How does a binder grip a surface that mixes positive charge with oily side chains? The site on YdbL, a probable chaperone-like protein from Escherichia coli, is mostly helical and carries both. Burying its nonpolar groups can pay, but burying its charges without partners is costly.

Our binder is a nanobody. Nothing here was measured: all structures and outcomes are computed predictions.

Target sequence: LTLDEARTQGRVGETFYGYLVALKTDAETEKLVADINAERKASYQQLAKQNNVSVDDIAKLAGQKLVARAKPGEYVQGINGKWVRKF

Starting nanobody: EVQLVESGGGLVQPGGSLTLSCAASGSDLAFFDLAWYRQAPGKKRELVAEINIFGETSYMDSVKGRFTISRDNAKNSVYLQMNSLRAEDTAVYYCAANALLSKGPEYDHWGQGTLVTVSS

Structure prediction before any mutation:
């Protein structure tokens, strides 16, 4: 299962906090999300250290961009925290 | 301020391949989300491919399977491998960047473009 496939199939969604969420409970989807978030967290930690900013701040900046750039049909967290399918 | 310079454009026959390069100076691309856009004469500029700071990619439908975006942070560069080129791929190709630490998702740093012509 690739990230692109999972996004297209509605199995994952992007958050404003820079981490992916599994929208389905199957093991394949949960493993993909765990793997992606571990890689993202490591990158956020490295970038935060290099730029002397908090991990949470970098992740939130990235999250805003990930949500904004999601393609039609993909799921994102809406302004009130509810899931919205991109038009 | 990051400055972007594209290269690798040229004339190629249908079915051929080209590799576009975009070299950055003034900032470390590791902190940037990156994209390739293109604009054909008389048409609106369109997003071709994106690659974020994690290396996660996205492609417009018409190039999926034919084009590959990649980044090499050690060389401060982003690439577009274009295979199975078609006449409709003829355009000026632009490298674009958005700093992770900036607020907002818009690509606001642009190169000058490199022309790709697919013609027999």
């Amino acid at each position: 299962l690739t990230l692109d496939e999972a996004r297209t199939q509605g199995r994952v969604g992007e958050t404003f906090y820079g981490y992916l969420v599994a929208l389905k409970t199957d093991a394949e989807t949960e493993k993909l999300v765990a793997d992606i978030n571990a890689e993202r967290k490591a990158s956020y930690q490295q970038l935060a250290k290099q730029n002397n900013v908090s991990v949470d701040d970098i992740a939130k900046l990235a999250g805003q961009k990930l949500v904004a750039r999601a393609k039609p049909g993909e799921y994102v967290q809406g302004i009130n925290g509810k899931w919205v399918r991109k038009f | 301020e990051v400055q972007l310079v594209e290269s690798g454009g040229g004339l190629v026959q249908p079915g051929g391949s080209l590799t576009l390069s975009c070299a950055a100076s003034g900032s470390d691309l590791a902190f940037f989300d990156l994209a390739w856009y293109r604009q054909a004469p008389g048409k609106k500029r369109e997003l071709v491919a994106e690659i974020n700071i994690f290396g996660e990619t996205s492609y417009m439908d018409s190039v999926k399977g034919r084009f590959t975006i990649s980044r090499d942070n050690a060389k401060n560069s982003v690439y577009l491998q274009m295979n199975s080129l078609r006449a409709e791929d003829t355009a000026v190709y632009y490298c674009a960047a958005n700093a992770l630490l900036s607020k907002g998702p818009e690509y606001d740093h642009w190169g000058q473009g490199t022309l790709v012509t697919v013609s027999s």

Numbering runs sequentially along each chain, not by an antibody scheme. Each mutant is made from the best binder so far, called the parent, and compared with it.

## Mutant 1: F31N and N52Y

F31, in CDR1, lies against target L47, Q50 and N51, while N52, in CDR2, only grazes target L66. The predicted interface is slightly better than the parent's, and both mutations are carried forward.

N31 hydrogen-bonds to target N51, and Y52 rests on target L66 and R69. The added ring may make up for the one removed, though we cannot separate their contributions.

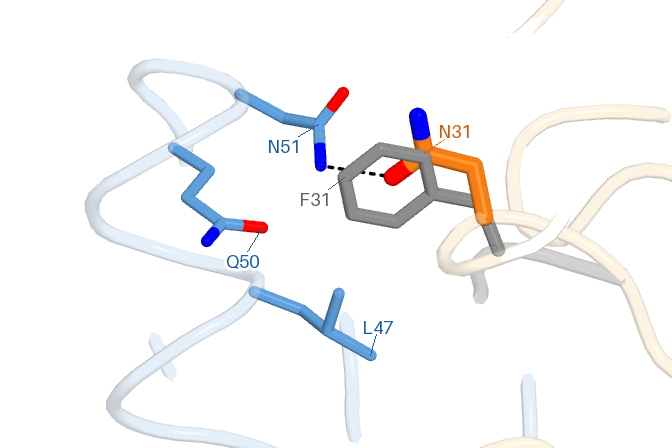
F31N beside target L47, Q50 and N51, with the old side chain gray, the new one orange and target residues blue. Throughout, dashed lines are the polar contacts of just the one model drawn; the text goes by what most predictions agree on, which may be fewer bonds.

## Mutant 2: D33W and F54E

D33, in CDR1, forms a salt bridge with target R69. F54, in CDR2, nestles against target R40, Y44 and L66. In this model, the pair appears to leave the nanobody far worse at binding, so the parent stays.

W33 touches target A62, K65, L66 and R69, and E54 pairs with target R40. These gains probably cannot repay the loss of the original salt bridge and aromatic packing.

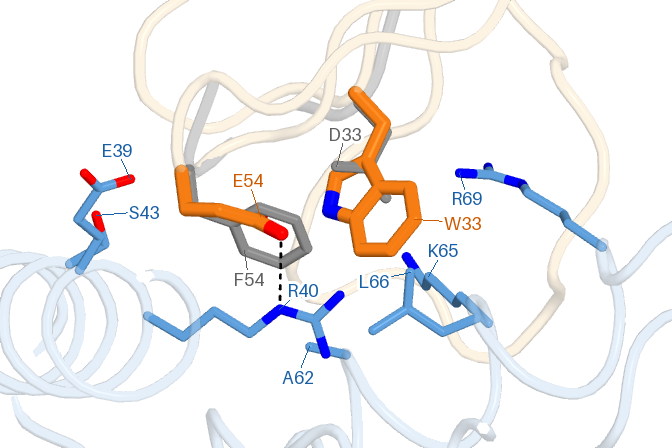
D33W and F54E with target R40, A62, K65, L66 and R69.

## Mutant 3: A30M and L100F

A30, in CDR1, brushes target L47. L100, in CDR3, contacts target I58 and makes a backbone hydrogen bond to target K65. Once both are mutated, predicted binding weakens, and neither change is kept.

M30 hardly reaches the target, whereas F100 spreads over target L47, I58, L61, A62 and K65. Binder F54 and Y59 lose contacts, so the bulky ring may shift the whole fit.

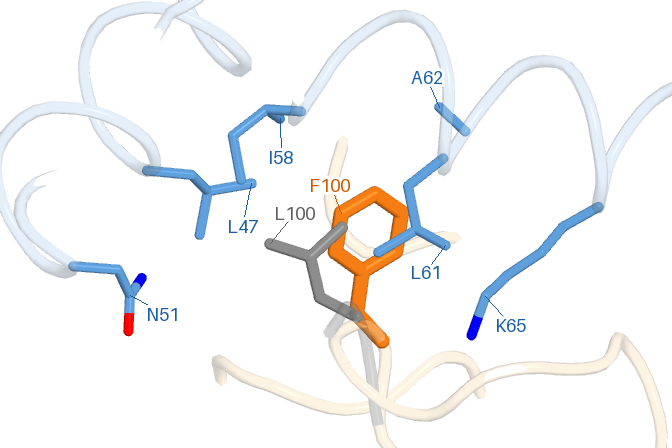
L100F among target L47, I58, L61, A62 and K65.

## Mutant 4: I53V and G104N

I53, in CDR2, sits against target Y44 and L47, and G104, in CDR3, skims target K65. This form is predicted to outperform the parent and replaces it.

Binder V53 keeps only the contact with target L47, and N104 remains marginal. The contacts do not explain the gain.

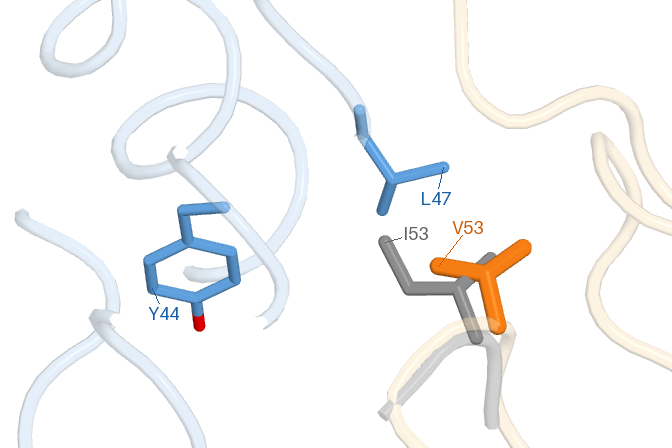
I53V beside target Y44 and L47.

## Mutant 5: N98D and L100I

Consider two mutations in CDR3, where N98 hydrogen-bonds to target K65 and R69, and L100 now touches target L47 and I58. Together they leave predicted binding about the same, and the parent is retained.

D98 forms salt bridges with both basic residues, while I100 keeps the backbone bond but loses the packing. The effects may cancel, or both may be small.

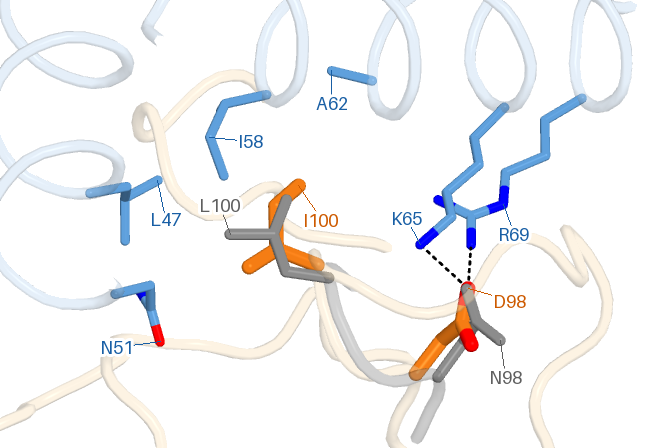
N98D and L100I with target L47, I58, K65 and R69.

## Mutant 6: Y52M and Y59D

In CDR2, Y52 leans on target L66 and R69, and Y59 makes a backbone hydrogen bond to target K71. The mutations compromise predicted affinity and are dropped.

M52 loses the contact with R69. D59 preserves the backbone bond but approaches target D4. Reduced packing, repulsion between the acids, or both could be responsible.

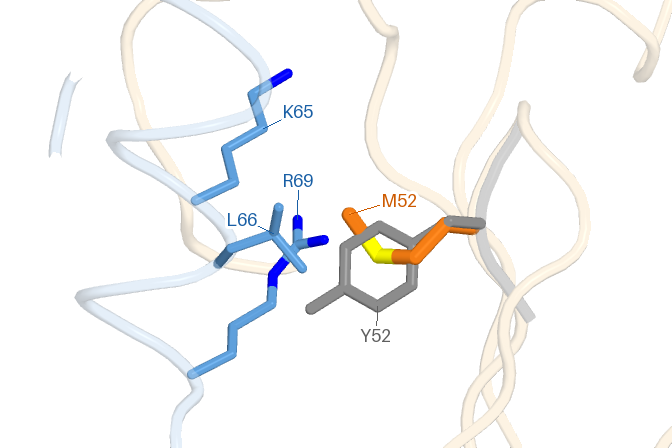
Y52M near target K65, L66 and R69.

## Mutant 7: L100V and P105T

In CDR3, L100 meets target L47 and I58, while P105 lies on target K65 and A68. The modelled interface is slightly better, making this the new parent.

V100 retains target L47, and binder L101 takes over the contact with target I58. T105 additionally reaches target Q64. Both positions keep their backbone hydrogen bonds, and the loop may settle a little more comfortably.

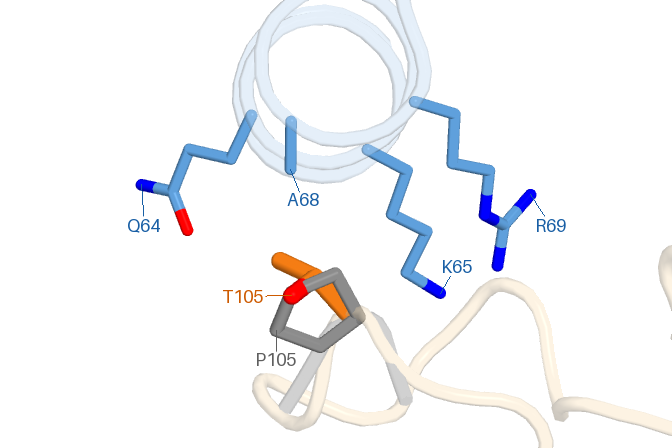
P105T against target Q64, K65, A68 and R69.

## Mutant 8: F54E and T105E

F54 contacts target R40, Y44 and L66, and T105 contacts target Q64, K65 and A68. In the model, the two glutamates leave a far poorer binder, and the parent stands.

E54 touches only R40, this time without a salt bridge, and E105 loses Q64. Both F54E mutants fare very badly, which suggests that an acid cannot replace this ring, even beside an arginine.

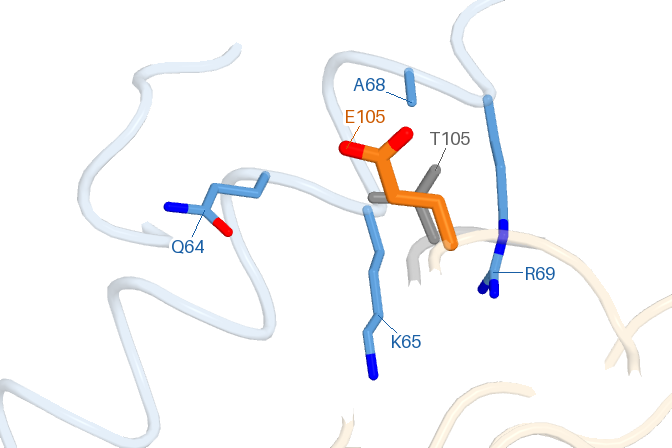
T105E against target Q64, K65, A68 and R69.

## Mutant 9: F54N and E56D

Beside the F54 ring in CDR2, E56 touches target L3 and I36 and forms salt bridges with target R7 and R40. With both mutated, the nanobody is expected to bind more weakly, so the parent remains.

N54 hydrogen-bonds to target Y44 but loses target L66. D56 keeps both bridges but no longer reaches I36. Lost nonpolar contact is a plausible cause.

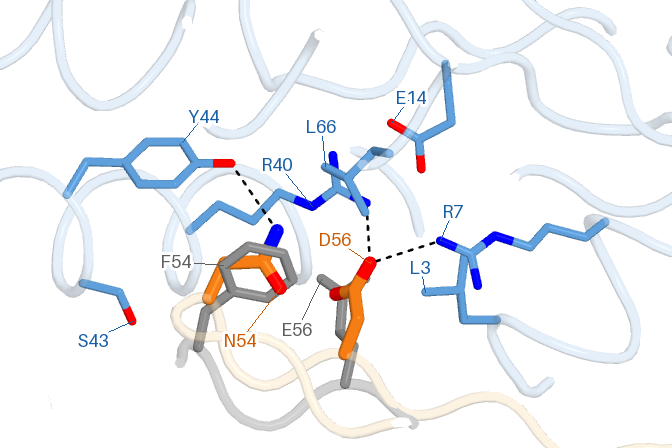
F54N and E56D with target L3, R7, R40, Y44 and L66.

## Mutant 10: V53L and F54S

Binder V53 rests on target L47, and its neighbour F54 on target R40, Y44 and L66. This form performs worse than the parent in the prediction and is set aside.

L53 moves to target S43 and Y44, while S54 retains only R40. A larger neighbour apparently does not compensate for the missing ring.

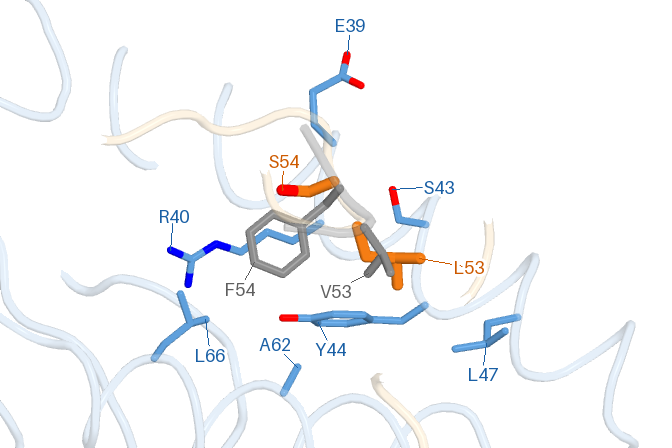
V53L and F54S among target R40, S43, Y44, L47 and L66.

## Mutant 11: F54N and L101K

Now F54, with the same target partners, changes together with L101, a CDR3 residue lying against target N51 and I58. The pair hurts predicted binding and is discarded.

N54 touches only target R40, and K101 only target N51. Both polar replacements give up hydrophobic partners, which probably accounts for the decline.

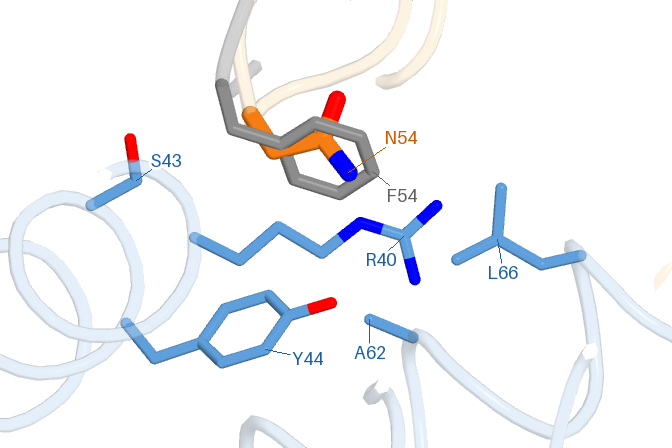
F54N near target R40, Y44 and L66.

## Mutant 12: E56R and L101N

E56 pairs with target R7 and R40, while L101 contacts target N51 and I58. Computed affinity falls sharply with these mutations, leaving the parent in place.

R56 loses both salt bridges and brings positive charge close to R7. N101 hydrogen-bonds to N51 but loses I58, and binder framework residue K64 loses its bridge to target D4. Charge reversal is a likely contributor, though it is not tested alone.

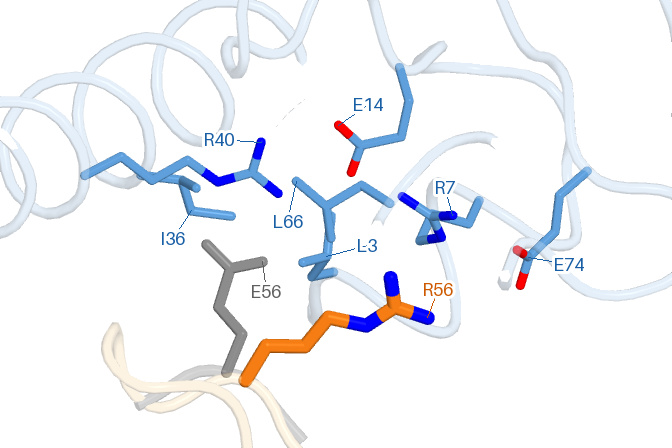
E56R among target L3, R7, E14, I36 and R40.

## Mutant 13: N98W and L101D

N98 hydrogen-bonds to target K65 and R69, and L101 sits on target N51 and I58. As modelled, this mutant appears far worse at binding and is not kept.

W98 lies against K65 with neither hydrogen bond, and D101 makes only glancing contacts. Binder D33 switches its salt bridge from R69 to K65. Disrupted polar pairing and lost packing may both matter.

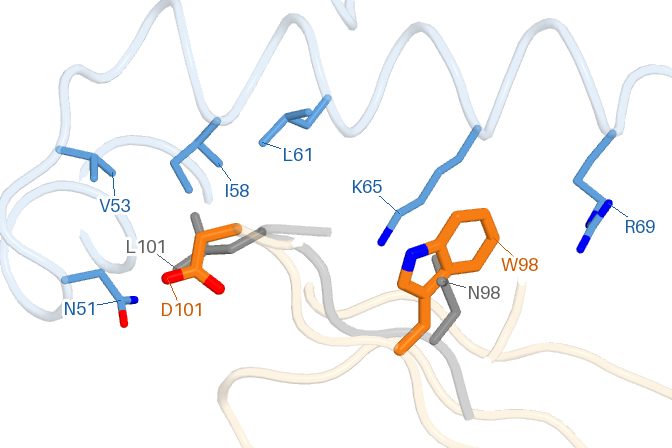
N98W and L101D with target N51, I58, L61, K65 and R69.

## Mutant 14: Y59V and T105D

Y59 has a backbone bond to target K71, and T105 touches target Q64, K65 and A68. Once these are mutated, the nanobody is predicted to bind more weakly, and the parent is kept.

Backbone bonds survive at both positions, but D105 loses Q64, as E105 did. That loss may contribute, although binder D61 gains a salt bridge to target K71, so the contacts give no clear explanation.

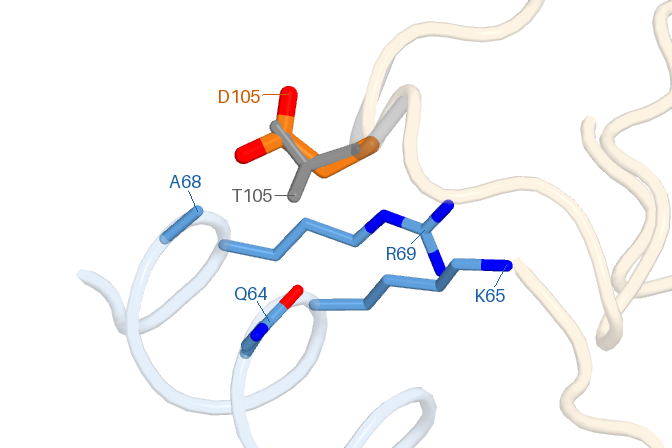
T105D beside target Q64, K65, A68 and R69.

## What this target wants

The best design is mutant 7, carrying F31N, N52Y, I53V, L100V, G104N and P105T. It is predicted to bind far better than the start, and its interface is modelled with confidence.

Final nanobody: EVQLVESGGGLVQPGGSLTLSCAASGSDLANFDLAWYRQAPGKKRELVAEIYVFGETSYMDSVKGRFTISRDNAKNSVYLQMNSLRAEDTAVYYCAANAVLSKNTEYDHWGQGTLVTVSS

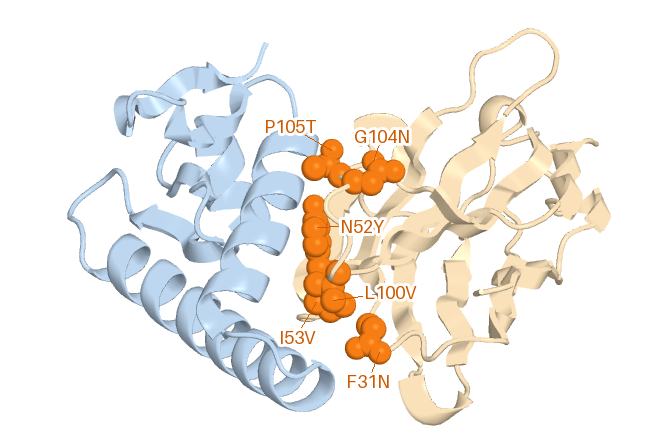
The final complex, with the target pale blue, the binder pale orange and side chains that differ from the start as orange spheres.

Because mutations come in pairs, preferences at single positions are inferences. In CDR2, the predictions favor aromatic rings: Y52 against target L66 and R69, and especially F54 against target R40, Y44 and L66. They favor modest aliphatic side chains at binder positions 53 and 100, over target L47, and leucine at 101, over target I58.

The target's basic residues are best served by well-placed polar partners. Binder E56 pairs with target R7 and R40, D33 with target R69, and N98 with target K65 and R69, where aspartate also seems tolerated. CDR3 backbone bonds add to this network, while binder N31 and T105 meet target N51 and Q64, respectively.

The predictions argue against polar replacements at binder positions 54 and 101, positive charge at 56, and bulky rings at 33, 98 and 100. Acids at 59 and 105 also accompany weaker predicted binding: even on this basic surface, negative charge seems useful only where it finds a partner without sacrificing packing.